# Reshaping a minibinder against a Bacteroidales DUF4625 domain-containing protein

Target sequence: MLVSCDKDEKADVTKPEIKLNAPKEGAVLKIGDKHGVHFDMDLSDDVMLKSYLIEIHSNFDNHTHTKSGDGTVAFSFKKSYDVSGKKNAHIHHHDIQIPENATPGKYHLMVYCTDAAGNEQRIPERNIVLSKDAPDHDGHHHEH

Starting minibinder: PDDYIDGYEDPAVRRARERAYLRQQLRNIRAYLRAMRRRGDYDPGFDRWLRRVMREIRAELAQ

Backbone model:
Amino acid sequence: MLVSCDKDEKADVTKPEIKLNAPKEGAVLKIGDKHGVHFDMDLSDDVMLKSYLIEIHSNFDNHTHTKSGDGTVAFSFKKSYDVSGKKNAHIHHHDIQIPENATPGKYHLMVYCTDAAGNEQRIPERNIVLSKDAPDHDGHHHEH
Amino acid sequence: PDDYIDGYEDPAVRRARERAYLRQQLRNIRAYLRAMRRRGDYDPGFDRWLRRVMREIRAELAQ
Repeated sequence: MLVSCDKDEKADVTKPEIKLNAPKEGAVLKIGDKHGVHFDMDLSDDVMLKSYLIEIHSNFDNHTHTKSGDGTVAFSFKKSYDVSGKKNAHIHHHDIQIPENATPGKYHLMVYCTDAAGNEQRIPERNIVLSKDAPDHDGHHHEH
Repeated sequence: PDDYIDGYEDPAVRRARERAYLRQQLRNIRAYLRAMRRRGDYDPGFDRWLRRVMREIRAELAQ
């Protein structure tokens, strides 16, 4: 009898799941906040996770690389993170730092998640706002 | 480490942090709307959108 793989051996073809808890749609983020951006997310895969990617761009469909007369620079961010070896991950960090010279205004935040089999999920673009006028964090600061 | 979560977290602590985050976002949006009006670059559509976001946050906090 030939060794044959029957149909009950399934490759993982299901995309991982992403629930981005923070930043929320319409979040206003303080430029230059040394605490960083509150990022909170739940990831799951029915087999095994691998990585996620955070990407932030200003007006990326019509992006103009123009030095502003006000001395600001459009903020961009793109970084991959390792979650390999887990089926579920609760991500909470402040790794995203918005520099003091970031141009205020509307931005898009994207998150992609890849499982160990190479399936990729992404969220719809999340609208966020960068502003110098937001107050400092107080509800999740750690006191010394 | 101050905001890093490694593994399990007590659900009550997580809920408290999530609620504090939502309250902070309400403060941030209100400050932004005030600043937008002060600068004279008021955009009624953007204002309407942010006020909708605030209503959604308040509804979530009421749960």

The site we examined spanned strands and loops of the target. The binder's first helix ran from target His90, His92, Asp40 and Asp42, past Lys24 and Val28, to the loop around Pro135. Its second helix lay against target Gly26 and Val129.

None of these binders was made or assayed; every structure and binding effect was computed. We compared each mutant with the reference, the best design up to that point, and carried substitutions forward only when they improved on it.

## Arg27 to His, Val53 to Tyr

This pair was predicted to weaken binding greatly. In the first helix, His27 traded a salt bridge with target Asp138 for packing on Pro135. In the second, Tyr53 reached beyond target Gly26 to Glu25, and binder Glu60 lost its salt bridge to target Lys24. The bulky ring may have fitted poorly, though neither substitution was isolated.

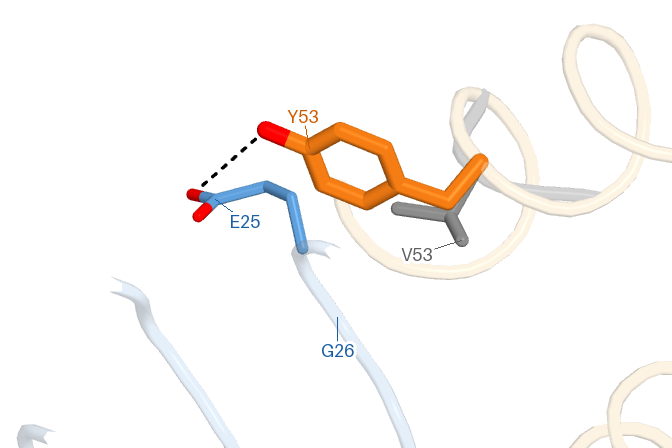
Val53 to Tyr beside Glu25 and Gly26, with the old side chain gray, the new one orange and target residues blue. Only one of the repeated predictions is pictured each time, with dashes for its possible hydrogen bonds; the discussion ignores those that don't recur across predictions.

## Asn28 to His

The calculation disfavored this first-helix substitution. Histidine kept the hydrogen bond to target Val28's backbone but lost contact with Ala134, suggesting that the compact amide fitted better.

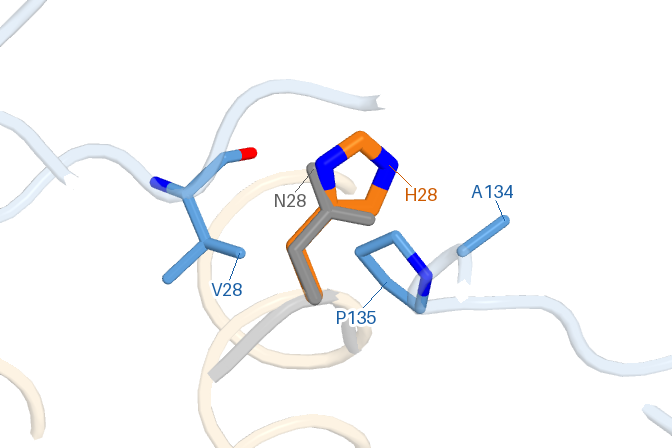
Asn28 to His near target Val28, Ala134 and Pro135.

## Asp2 to Ile, Arg17 to Phe

Weaker binding was predicted here too. Ile2, in the N-terminal loop, gained packing on target Tyr81. Phe17, in the first helix, gave up arginine's salt bridge with target Asp40 and its packing on His38 and His92.

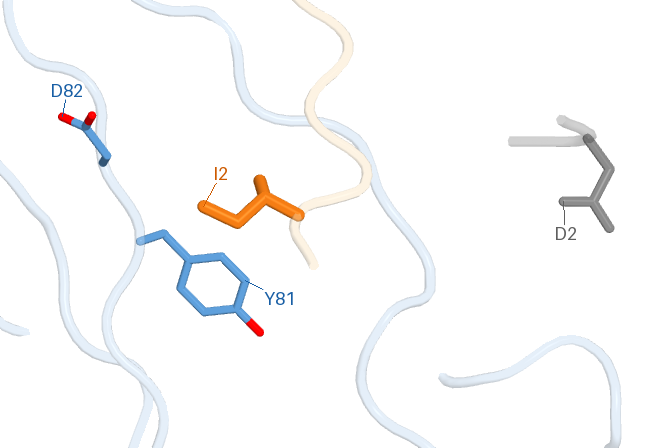
Asp2 to Ile near target Tyr81 and Asp82, with the old binder overlaid on the new pose.

## Gln24 to Leu, Asn28 to Glu

These first-helix substitutions were disfavored by the calculation. Leu24 let go of target His137, while Glu28 lost Ala134 and the hydrogen bond to Val28's backbone. Glutamate lacks asparagine's side-chain hydrogen-bond donor, a plausible contributor.

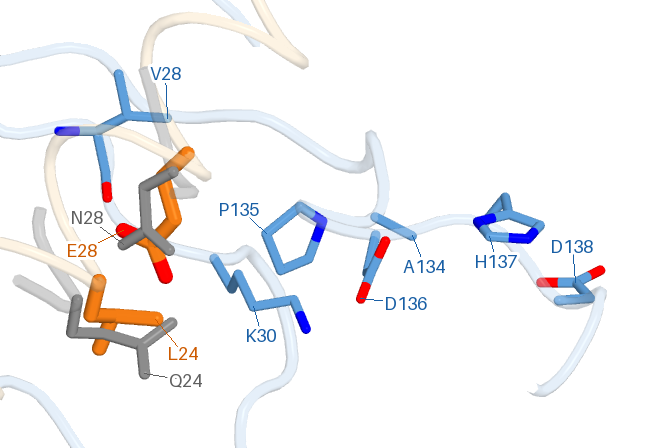
Gln24 to Leu and Asn28 to Glu near target Val28, Ala134, Pro135 and His137.

## Glu9 to Lys, Arg27 to Lys

Predicted binding was essentially unchanged. Loop position 9 lost a faint contact with target His90, and Lys27, although positive, did not keep the bridge to Asp138. Binder Arg17 also lost its contacts, so their loss alone might not explain the Phe17 mutant.

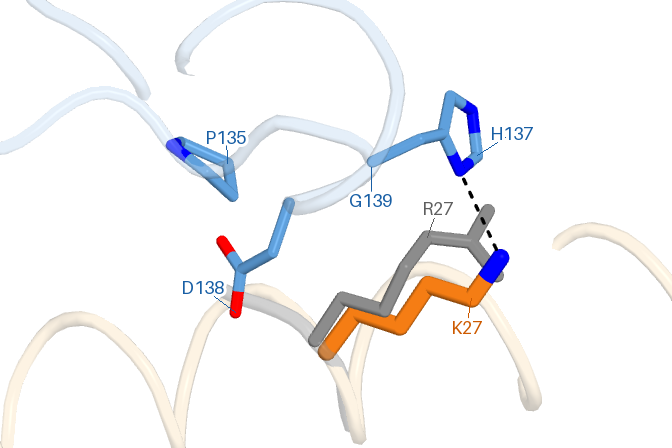
Arg27 to Lys near target Pro135 and Asp138.

## Asp2 to Glu, Arg38 to Gln

The calculation was indifferent to this pair. Glu2 only grazed target Tyr81 and Asp95, and first-helix position 38 had no lasting contact before or after.

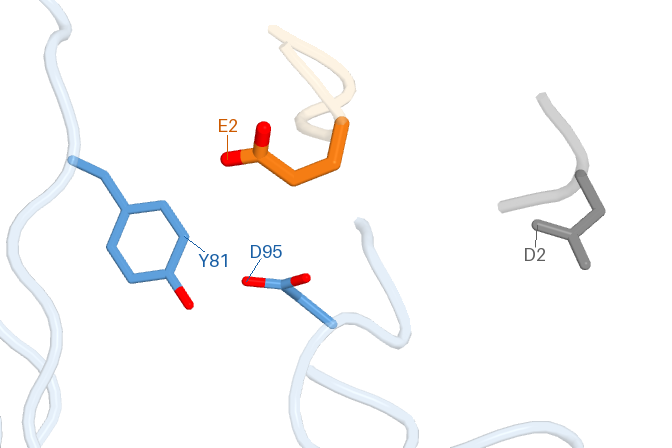
Asp2 to Glu near target Tyr81 and Asp95, with the old binder overlaid on the new pose.

## Arg27 to Leu

Leucine left predicted binding about the same. It merely brushed target Pro135, so the missing salt bridge to Asp138 appeared dispensable. That cast more suspicion on Tyr53 in the first mutant.

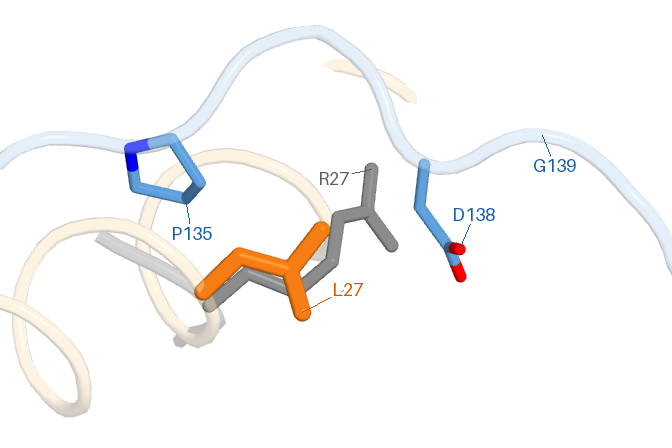
Arg27 to Leu near target Pro135 and Asp138.

## Pro1 to Asn, Gly7 to Asp

Together, these loop substitutions were predicted to strengthen binding, and the mutant became the reference. Position 1 stayed clear of the target, while Asp7 formed a salt bridge with target Lys86 where glycine had made no steady contact. The pose shifted, and binder Tyr4 gained a backbone-to-backbone hydrogen bond with target His92, plus packing and hydrogen bonding with Asp95. Better anchoring of the loop probably helped.

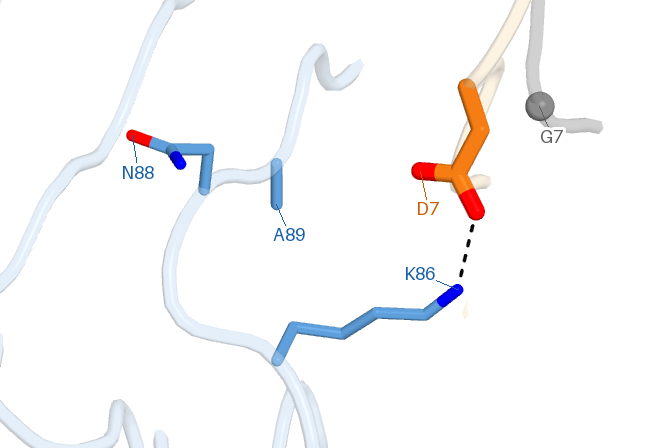
Gly7 to Asp near target Lys86, Asn88 and Ala89.

## Glu18 to Arg

The calculation favored this charge reversal in the first helix, and it became the reference. Glutamate had sat near target Asp40, negative against negative. Arginine removed that likely repulsion and hydrogen-bonded to target Asn21's backbone. Meanwhile, binder Glu56 and Ile57 took over from Glu60 and Leu22 around target Lys24.

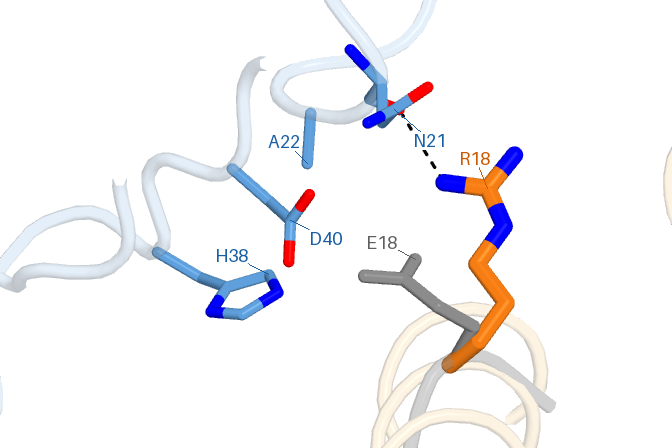
Glu18 to Arg near target Asn21, His38 and Asp40.

## Asp6 to Tyr, Gly45 to Asp

Predicted binding hardly moved. Tyr6 kept the loop's backbone hydrogen bond with target His90 and added packing on His92, but binder Asp7 and Arg17 lost hydrogen bonds to those histidines, perhaps offsetting the gain. Position 45, in the second helix, stayed off the interface.

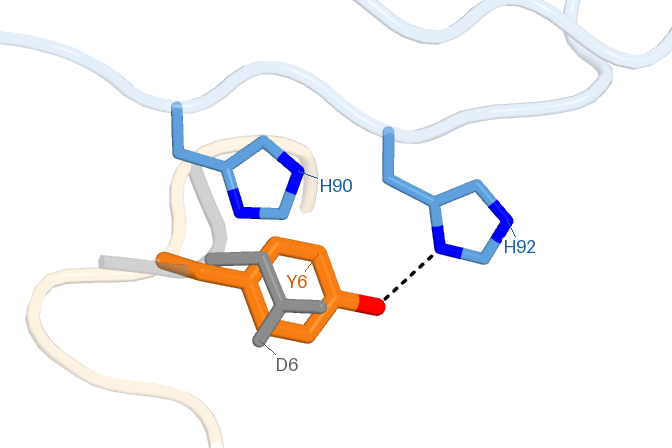
Asp6 to Tyr beside target His90 and His92.

## Ile5 to Val, Asp6 to Tyr

The calculation rated this mutant level with the reference. Val5 stayed on target Lys86 and exchanged Val83 for Ala89 and Ile91. Tyr6 again reached His92, and the same hydrogen bonds disappeared.

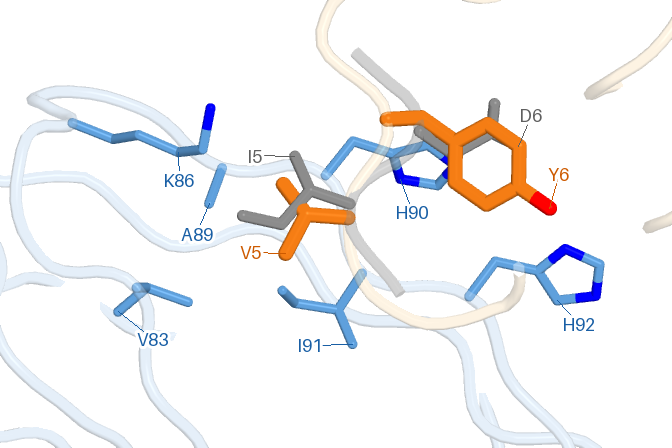
Ile5 to Val and Asp6 to Tyr near target Val83, Lys86, Ala89, His90, Ile91 and His92.

## Ile5 to Val

Alone, valine also made little predicted difference. It held target Lys86 and swapped Val83 for Ala89; apparently either branched hydrophobic side chain served.

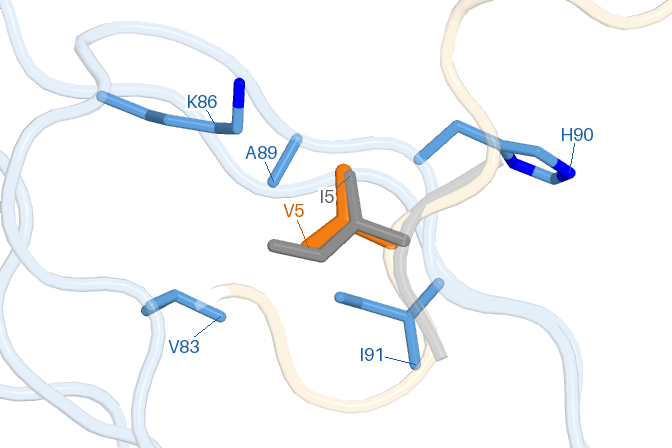
Ile5 to Val near target Val83, Lys86 and Ala89.

## Arg23 to Asn, Asp43 to Tyr

The calculation showed no preference for this pair. Position 23, in the first helix, remained out of contact. Tyr43, between the helices, found new packing on target His63 without evident benefit.

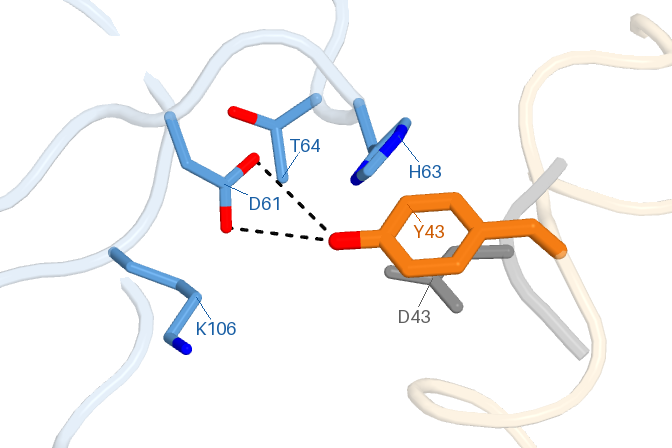
Asp43 to Tyr near target Asp61, His63 and Lys106.

## Tyr21 to Asn, Tyr32 to Asn

Replacing both first-helix tyrosines was predicted to weaken binding sharply. Tyr21 had packed on target Ala22 and His38 and hydrogen-bonded to Lys24's backbone; Tyr32 had covered Val129 and Ser131. The binder adopted a different pose, with Asn21 grazing target Glu9 and Val13, and Asn32 meeting Gly118 and Glu120. The small amides probably could not replace the rings' broad packing, though we could not apportion the loss.

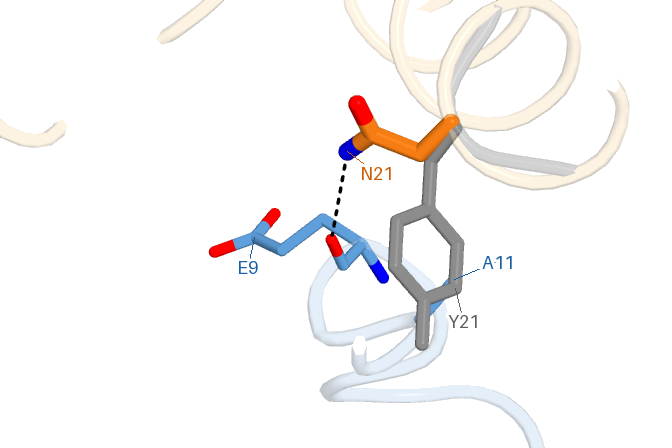
Tyr21 to Asn near target Glu9 and Ala11, with the old binder overlaid on the new pose.

## Arg23 to Asn

On its own, this substitution was neutral in the calculation. Neither side chain held a steady contact with the target.

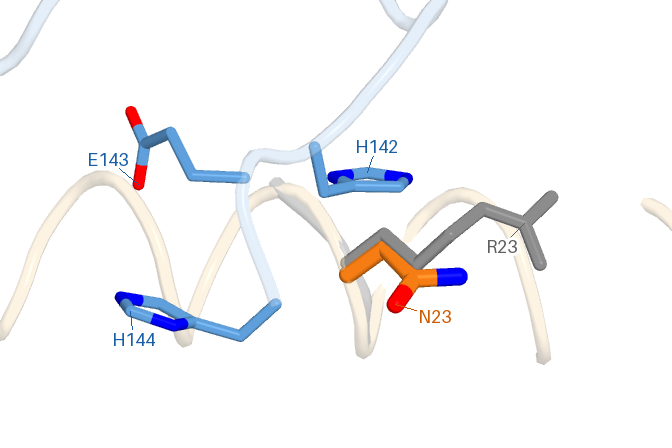
Arg23 to Asn near target His142, Glu143 and His144.

## Asp6 to Val, Phe46 to Met

Stronger binding was predicted, and this mutant became the reference. Val6 preserved the packing and backbone hydrogen bond with target His90. Met46, in the second helix, kept target Lys106 but lost Val129, and binder Asp7 lost its bonds to target Lys86 and His90. The contacts did not explain the gain. Valine's preference for an extended backbone might have suited pairing with the target strand.

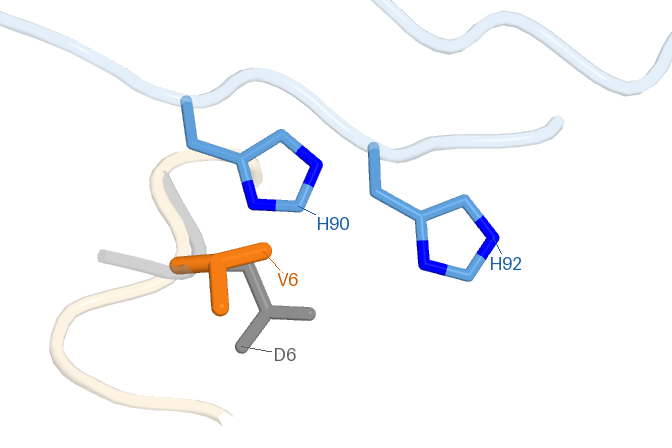
Asp6 to Val beside target His90 and His92.

## Arg18 to Tyr, Arg39 to Asn

Predicted binding stayed close to the reference. Tyr18 lost the hydrogen bond to target Asn21, and Asn39, in the first helix, lost the salt bridge to target Asp133. This suggested that removing Glu18's negative charge had mattered more than adding arginine.

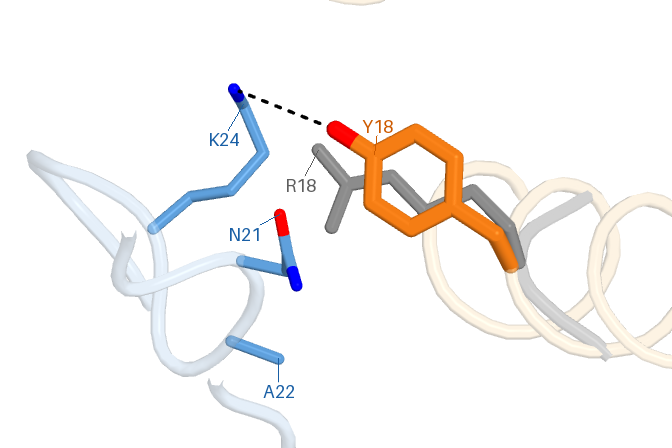
Arg18 to Tyr near target Asn21, Ala22 and Lys24.

## What the predictions favored

The best design carried Pro1 to Asn, Asp6 to Val, Gly7 to Asp, Glu18 to Arg and Phe46 to Met. The calculation favored it strongly over the start and modelled its interface confidently.

Final minibinder: NDDYIVDYEDPAVRRARRRAYLRQQLRNIRAYLRAMRRRGDYDPGMDRWLRRVMREIRAELAQ

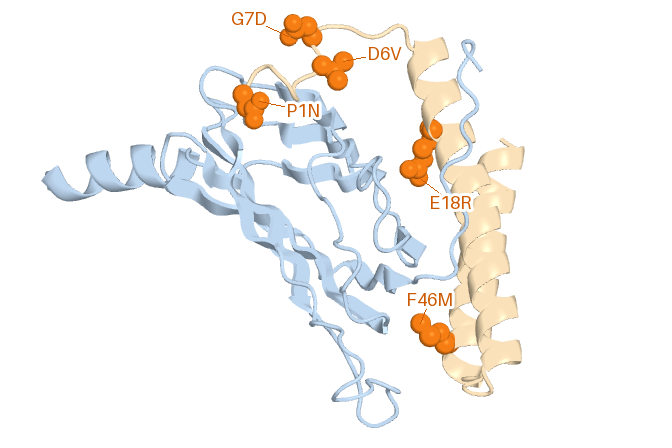
The final complex, with the target pale blue, the binder pale orange and side chains that differ from the start as orange spheres.

The predictions favored a first helix with aromatic Tyr21 and Tyr32 packed on the target and compact Asn28 bonded to target Val28's backbone. Facing target Asp40 and Asp42, the best design kept Arg14 and Arg17, with a positive or neutral residue at 18. Its N-terminal loop paired with target His90 and His92 through the backbone of Val6 and Tyr4, with a branched hydrophobic residue at 5. In the second helix, Trp49, never varied, and small Val53 lay against target Gly26.

The salt bridges from binder positions 27 and 39 appeared optional, and extra packing at the edges brought no clear reward. The calculation argued against glutamate at 18, histidine at 28 and shrinking both tyrosines. Less certainly, since each came with another substitution, it also argued against Phe17, Glu28 and a bulky ring at 53.